The target, a five-fold beta-flower protein from Fulvivirga, poses a problem of mixed chemistry. Its site sets leucines, isoleucines and a methionine among charged side chains and loops with hydrogen bonds to offer. A binder has to cover the nonpolar surface without leaving the neighboring polar groups buried and unpaired.

Target sequence: MIEVKNNSGQVLFKIENNTLTNNQGQELLFLDDGTVKNAGGRTLLTINGKDAISIMDDKPIISCVDGNIINLSGQVIGKVEGATTQEEMTFGAGGYILLA

Starting minibinder, 93 residues: MLTVTVTKDADRYIMILRDDGQPLLVVSKNREDAKSLKNVVVLPKKGSRDYKGETELAKAMGDAILDALSPYTEEEKQYSIEEIEKKLEEALQ

Folding the sequences together gives this model.
């Protein structure tokens, strides 16, 4: 079970089976072949290692380093816990910036 | 309801268009890149989420939002489509 948390330790989202859900169980984002898609199938981000990249301008918007969700200023704004791959960590960070 | 949130992070503006919380588009631009954003506009259509229409609105909204929000440094702001359209009309006068 992968959990996406804010800096207060509140679980905002969970990731299971490449699907990010909120605490009400709604499936909001999907990890598909290195991309992040919304529920309508629209691709929003590409995952490139630690970085989530905006598909519209090919610029990073958020990163995840060792489970820390890091904004472009280098500040830790949340955490992804329980992930076993970098891709899952970056997916969680992408979900944080898109939804939180 | 379509909303746009704008967050300044470092020397960039991160802009996210959402429909009732569902993200539809995310763009990251500095002020120089924001001029090129004019080619990526998202326009709402009655009963439609057509990306072509959305692209035109995002272009207009991006320019108006960056101009209107240049005094803000790090606070997130959220605007409705009606507010953005009104700001665009004012800018054209």
């Amino acid at each position: 079970m992968i959990e996406v948390k804010n800096n207060s330790g509140q679980v905002l989202f969970k990731i299971e089976n490449n699907t990010l859900t909120n605490n009400q169980g709604q499936e909001l984002l999907f990890l598909d072949d290195g991309t992040v898609k919304n529920a309508g199938g629209r691709t929003l981000l590409t995952i490139n290692g630690k970085d989530a990249i905006s598909i519209m301008d090919d610029k990073p918007i958020i990163s995840c380093v060792d489970g820390n969700i890091i904004n472009l200023s280098g500040q830790v704004i949340g955490k992804v816990e329980g992930a076993t791959t970098q891709e899952e960590m970056t997916f969680g960070a992408g979900g944080y910036i898109l939804l939180a | 309801m379509l909303t746009v949130t704008v967050t300044k992070d470092a020397d960039r503006y991160i802009m996210i268009l959402r429909d009732d919380g569902q993200p539809l588009l995310v763009v990251s631009k500095n002020r120089e890149d924001a001029k090129s954003l004019k080619n990526v506009v998202v326009l709402p259509k009655k009963g439609s989420r057509d990306y072509k229409g959305e692209t035109e609105l995002a272009k207009a909204m991006g320019d108006a939002i960056l101009d209107a929000l240049s005094p803000y440094t790090e606070e997130e702001k959220q605007y409705s489509i009606e507010e953005i359209e009104k700001k665009l009309e004012e800018a054209l006068q």

All structures here are computer models, and every effect on binding is predicted from them, not measured.

At the start, the binder's third strand runs across the site. Its backbone hydrogen-bonds to target N38, R42, S54 and D57, while its side chains meet target residues including L44, M56, I61, L98 and L99. Binder D9 and A10 lie against the target loop spanning N71 to S73. Each trial makes one mutation in the reference, meaning the best design so far, and is judged against it.

## Trial 1: A10E

The A10E variant is predicted to bind the target less well. In the reference, this loop alanine packs against target L72, and its backbone hydrogen-bonds to target S73. The variant cannot be placed reliably, so its contacts are unknown, but a long, charged side chain plausibly makes a poor neighbor for leucine. Alanine stays.

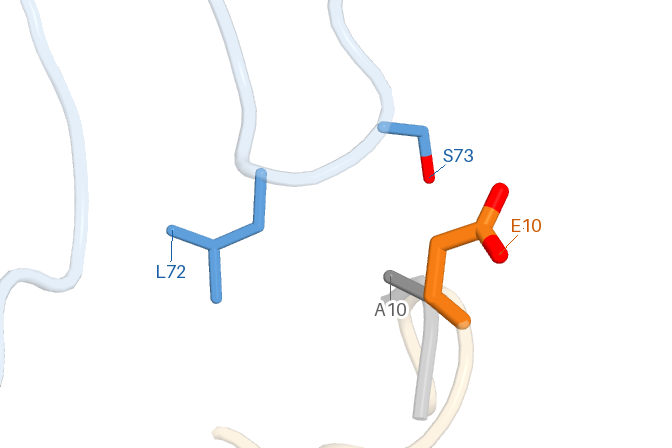
A10E beside target L72 and S73, with the old side chain in gray, the new one in orange and target residues in blue. Here and below, any dashes link polar atoms that lie close in one sampled model; a bond that most other predictions lack is treated as absent in the text.

## Trial 2: Q22Y

If the binder undergoes Q22Y, its complex with the target is expected to form less readily. Q22, on the third strand, rests against target N38. No dependable arrangement emerges with tyrosine. A rigid aromatic ring may fit this polar loop less easily than a flexible amide, and the mutation is dropped.

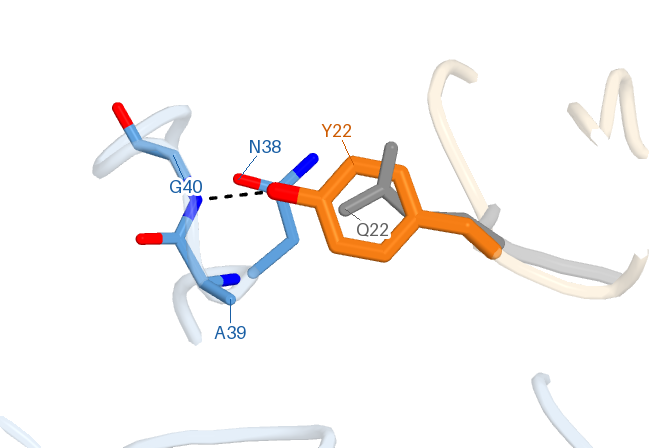
Q22Y with target N38, A39 and G40.

## Trial 3: R18H

The computed verdict on R18H is probably no real difference in affinity. Arginine on the second strand hydrogen-bonds to the backbone of target L98, and histidine keeps that bond, which may explain the tie. Elsewhere, binder V26 loses its contact with target I61. The reference is unchanged.

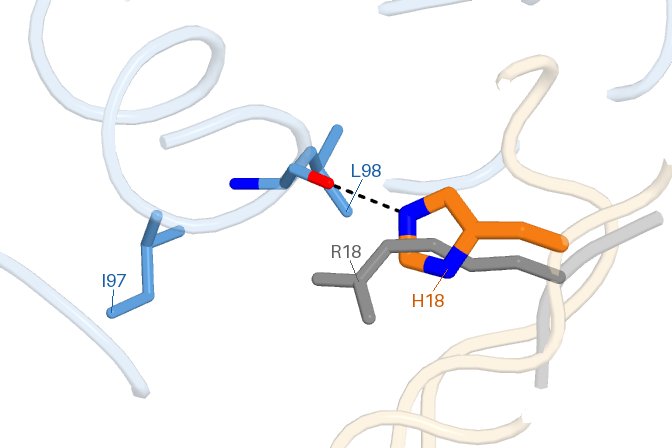
R18H near target I97 and L98.

## Trial 4: S80A

Applied to the reference, S80A is predicted to favor binding strongly. Position 80 lies in the third helix, where neither serine nor alanine keeps steady contact with the target. The differences appear elsewhere: binder V26 trades target S54 and I61 for L44, and target M56 gains binder A64 as a partner while losing V27.

Alanine suits a helix better than serine does, so it might steady the fold and alter how the binder sits. That is an inference, and the contacts alone do not explain so large a gain. The S80A design becomes the reference.

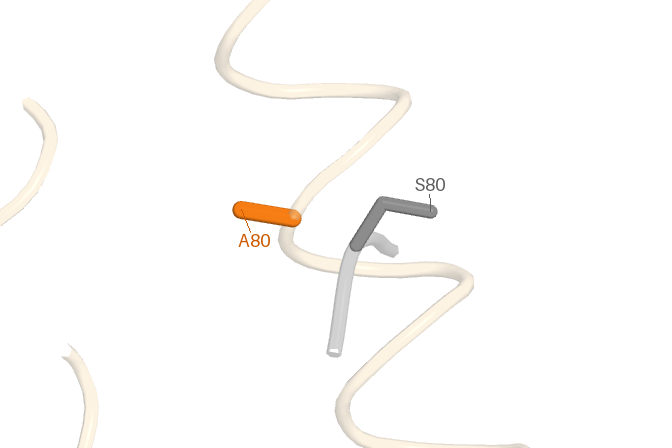
S80A, with the old binder laid onto the new pose and no target residue close enough to draw.

## Trial 5: A10P

Predicted binding after A10P is sharply reduced. Alanine offers packing against target L72 and a backbone hydrogen bond to S73, whereas the proline variant finds no convincing position. Proline lacks an amide hydrogen and restricts backbone angles, either of which could upset this meeting of loops. It is not kept.

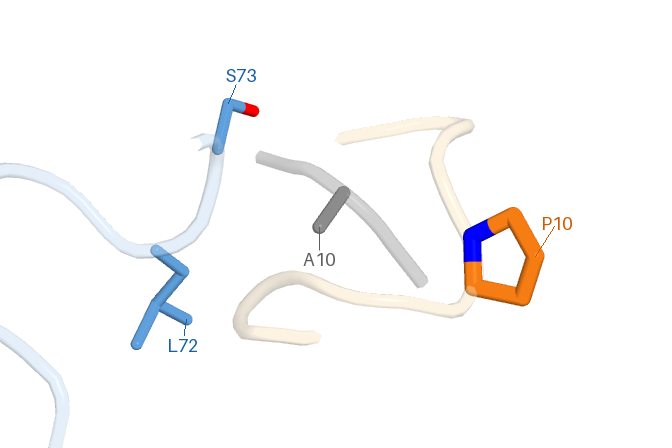
A10P laid onto the earlier pose, beside target L72 and S73.

## Trial 6: I14R

The I14R variant is modelled as binding far worse. In the current reference, I14 on the second strand makes a hydrophobic contact with target I61. Where the arginine variant would sit is uncertain, but pressing a charge against isoleucine would probably strip away its water with little in return. Isoleucine stays.

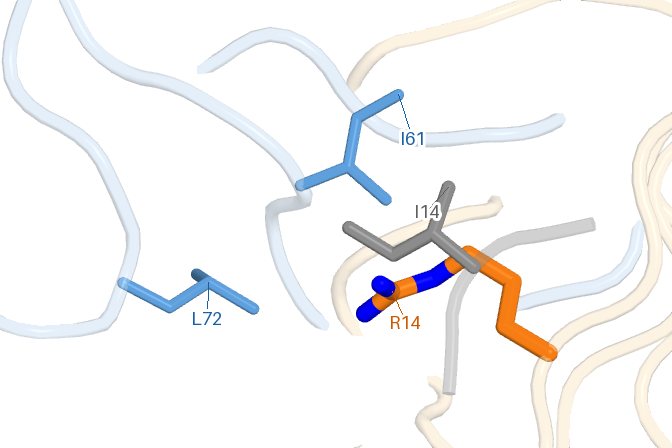
I14R laid onto the earlier pose, with target I61 and L72.

## Trial 7: A10L

With A10L, the complex is expected to form much less readily. Alanine's contacts with target L72 and S73 give way to an unresolved interface, although leucine is a chemical match for L72. Glutamate, proline and leucine all fall short here, which suggests that the loop needs a small residue with an ordinary backbone. The reference keeps A10.

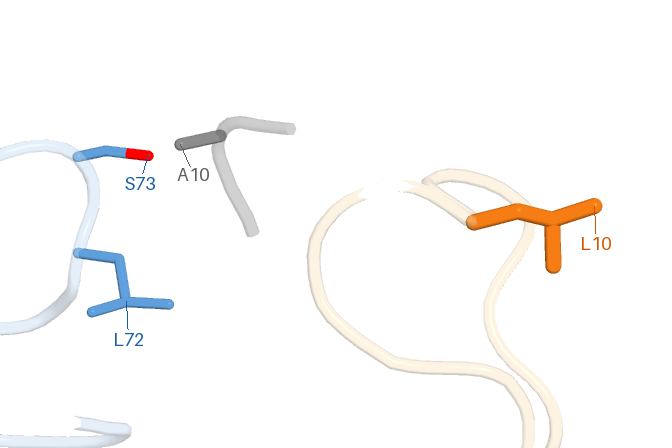
A10L superposed on the earlier pose, next to target L72 and S73.

## Trial 8: L24P

The prediction for L24P is a large loss in affinity. L24 only grazes target N38, R42 and L44 in the reference, and the variant has no trustworthy placement. Such light contacts hardly explain the loss. More likely, proline distorts the third strand, which also presents binder P23 and V26 to the target. Leucine is retained.

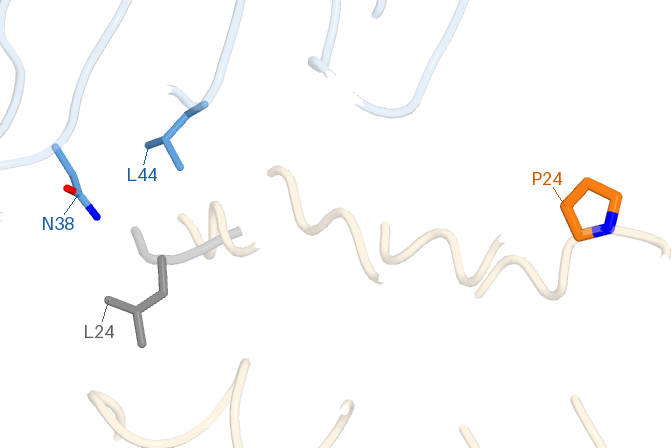
L24P laid onto the earlier pose, with target N38 and L44.

## Trial 9: K29R

Applied to the reference, K29R is computed to be roughly neutral for binding. The third-strand lysine hydrogen-bonds to the backbone of target M56, while arginine merely brushes target D57. Since the bond disappears at no evident cost, it probably contributes little. The mutation is not carried forward.

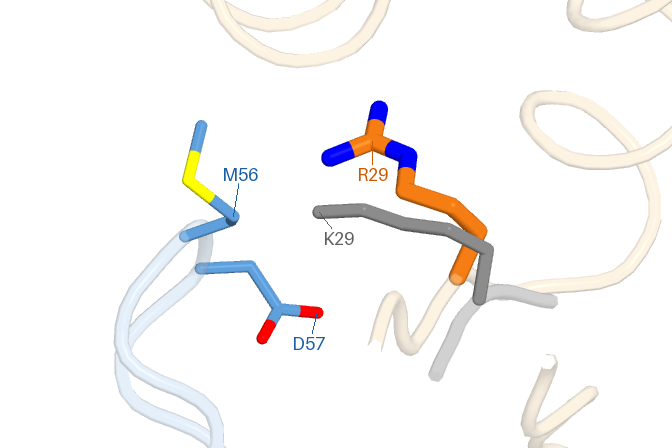
K29R beside target M56 and D57.

## Trial 10: D9A

Binding after D9A is predicted to be reduced. D9, on the first strand, packs against target N71 and L72 and hydrogen-bonds to the backbone of L72 and S73, as well as to the S73 side chain. Alanine keeps only the L72 packing. Losing the carboxylate's hold on this loop is the likely cost, and D9 stays.

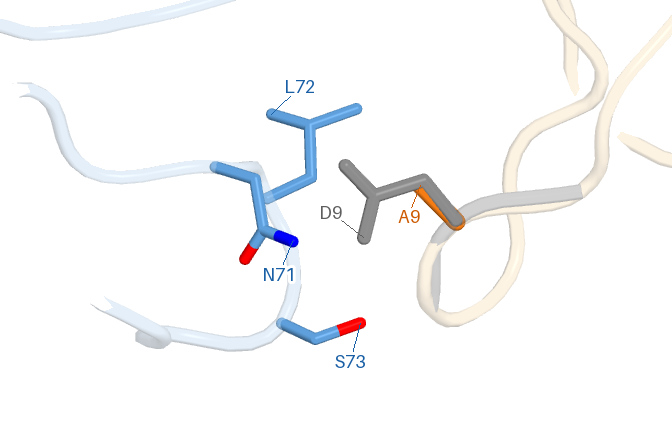
D9A with target N71, L72 and S73.

## Trial 11: I16F

The I16F variant is expected to bind much more weakly. I16, on the second strand, lies against L98 in a target helix. The modelling leaves the phenylalanine variant's position in doubt. Both side chains are hydrophobic, so shape is the likelier problem: a broad, flat ring may not fit where isoleucine does. The mutation is set aside.

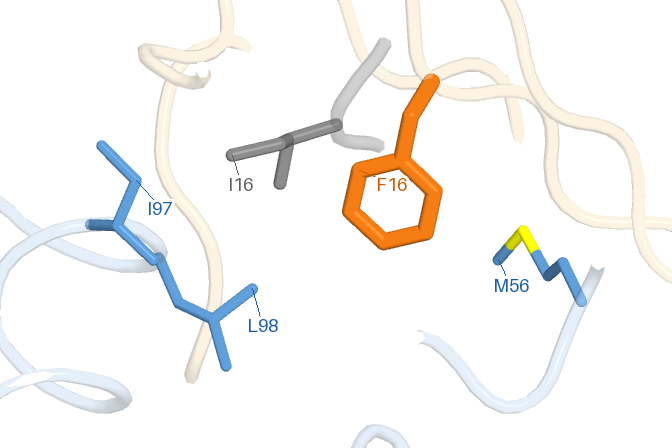
I16F among target M56, I97 and L98.

## Trial 12: K29Y

If the binder undergoes K29Y, the complex is predicted to form about as readily. Tyrosine gives up lysine's bond to the target M56 backbone and makes no lasting contact of its own, while binder S28 gains a hydrogen bond to target D57. The positive charge at position 29 thus seems dispensable. The reference stands.

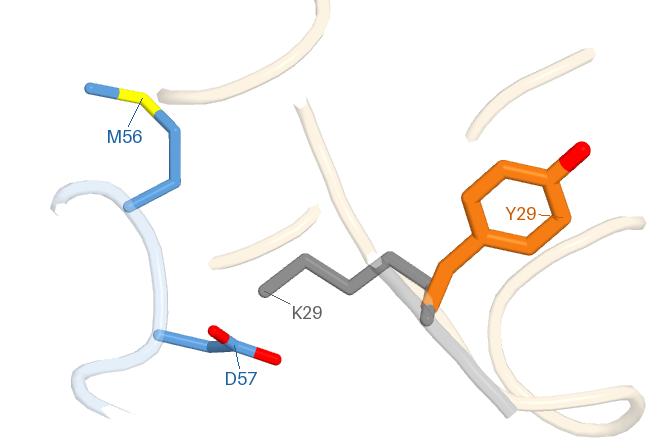
K29Y near target M56 and D57.

## Trial 13: R12L

The computed reading of R12L is a steep fall in affinity. R12 reaches from the second strand to pack against target K59 and L72. Leucine removes a positive charge from beside that lysine, yet no well-defined complex results. Arginine may suit this mixed surface because its long stem can pack while its tip stays in polar surroundings. R12 remains.

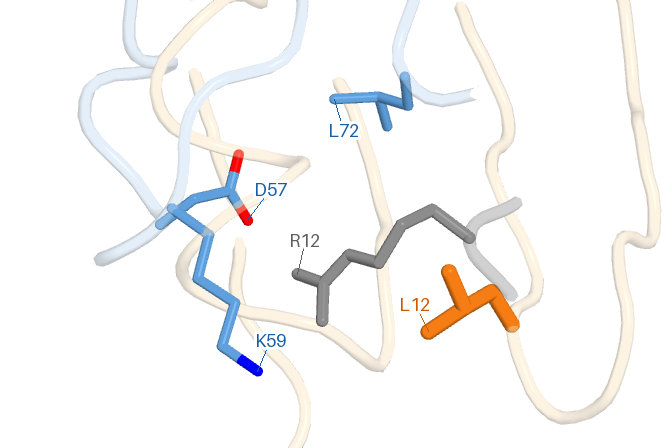
R12L laid onto the earlier pose, with target D57, K59 and L72.

## Trial 14: D9E

Applied to the reference, D9E disfavors binding in the model. Glutamate preserves the charge and the contact with target L72, but loses the N71 packing and the hydrogen bonds to L72 and S73, just as alanine does. One extra methylene apparently puts the carboxylate out of register with the loop. Aspartate is kept.

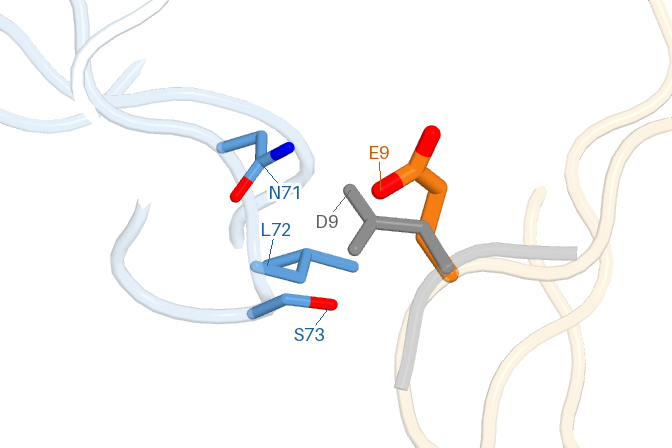
D9E beside target N71, L72 and S73.

## Trial 15: S28T

Modelled binding after S28T is reduced. In the reference, S28 on the third strand only skims target D57 and I61. Threonine hydrogen-bonds to target S54 and D57 and packs against S54 and I61, so the contacts do not explain the loss. Its branched side chain might introduce strain, and a busier interface need not be a better one. Serine stays.

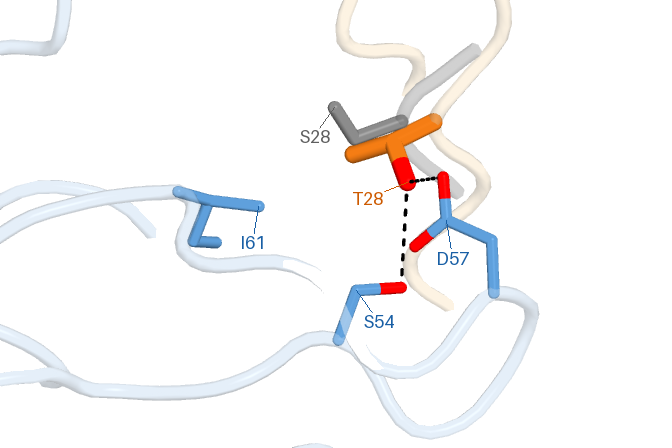
S28T with target S54, D57 and I61.

## Trial 16: D9T

The D9T variant is predicted to bind far less well. Threonine touches target N71, L72 and S73 but makes none of aspartate's hydrogen bonds. Every replacement at position 9 shares that deficit, pointing to the bonds as the important feature, though the contacts do not show why threonine fares worst. The reference retains D9.

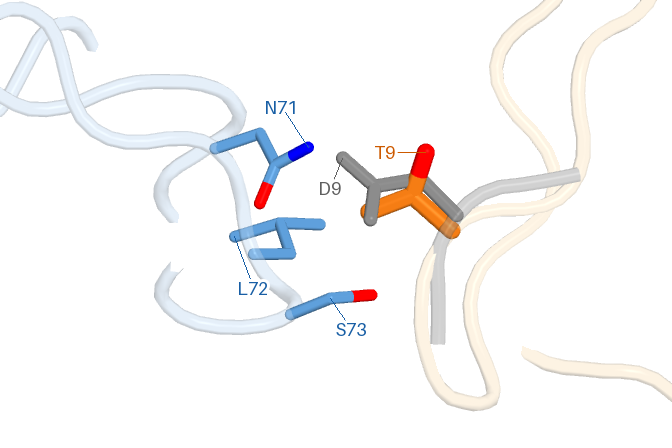
D9T next to target N71, L72 and S73.

## Trial 17: M61Q

With M61Q, the complex is expected to form more readily. Methionine and glutamine both pack against target M56 from the second helix. Around them, binder L57 gains contact with target M56 and binder S28 bonds to target D57, while binder V26 loses its packing with target L44 and L98.

Glutamine may suit a partly exposed spot, since its methylenes can touch M56 while its amide faces water. With contacts both gained and lost, the cause remains uncertain. M61Q joins S80A in the reference.

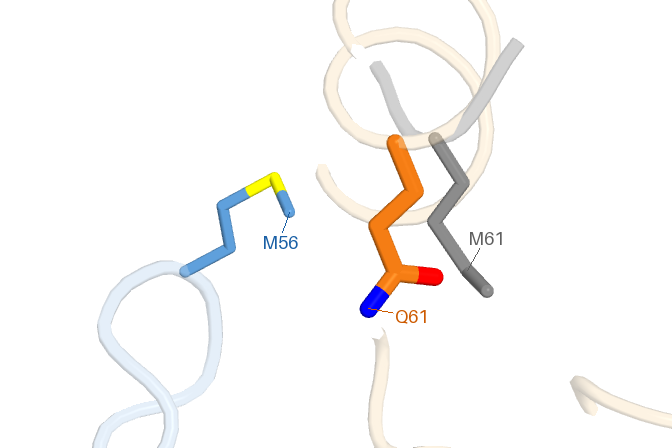
M61Q beside target M56.

## Trial 18: K29S

The prediction for K29S is a gain in affinity. In this reference, lysine makes only glancing contact with target D57, and serine does the same. Along the strand, however, binder V26 regains target L98, and the backbone of binder S28 forms a hydrogen bond to target S54.

A small side chain may let the strand settle. That would fit the neutral results for bulky arginine and tyrosine, although those variants lack M61Q. K29S is carried forward.

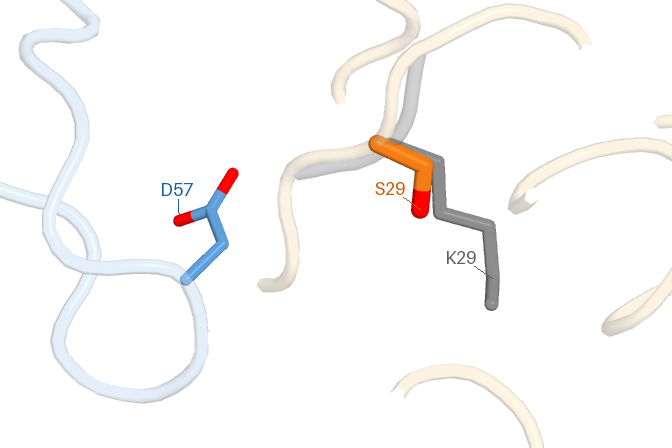
K29S beside target D57.

## The resulting design

The best design combines S80A, M61Q and K29S. It is predicted to bind far better than the starting design, and its interface is modelled with confidence.

Final sequence: MLTVTVTKDADRYIMILRDDGQPLLVVSSNREDAKSLKNVVVLPKKGSRDYKGETELAKAQGDAILDALSPYTEEEKQYAIEEIEKKLEEALQ

In this complex, binder R12 forms a salt bridge with target D57, and binder D67 forms another with target R42. Binder Q22 now rests against target L28, and binder V26 against target L44, L45 and L98.

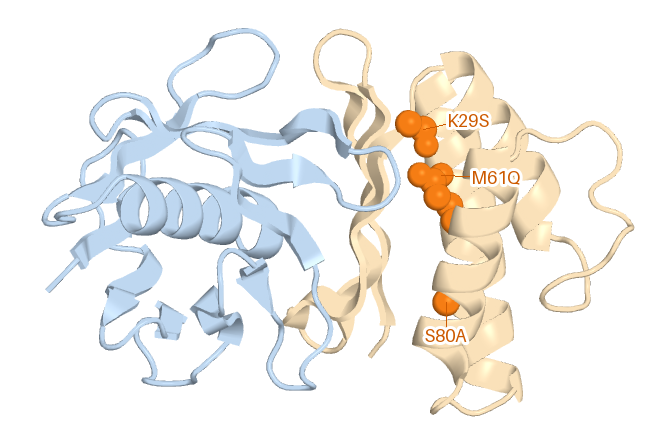
The whole final complex, with the target in pale blue, the binder in pale orange and side chains that differ from the start as orange spheres.

## What this target wants from a binder

At the target's N71 to S73 loop, the predictions favor precise geometry: aspartate at binder position 9 for its hydrogen bonds, a small alanine at 10, and arginine at 12 to combine packing with charge pairing. Against target I61 and L98, they favor the aliphatic isoleucines at 14 and 16. Either arginine or histidine at 18 can bond to the target L98 backbone.

The binder's third strand carries much of the remaining interface, with P23 and V26 covering target leucines and the backbone supplying hydrogen bonds. Here the models prefer glutamine to tyrosine at 22, and small serines at 28 and 29. In the second helix, they favor glutamine over methionine at 61, which meets target M56 alongside binder L57 and A64. Away from the interface, they strongly favor alanine over serine at 80.

The predictions argue against proline at 10 or 24, bulk at 10, a positive charge at 14, an aromatic ring at 16 and leucine at 12. They also discourage seemingly conservative swaps such as D9E and S28T, where similar chemistry comes in a different shape.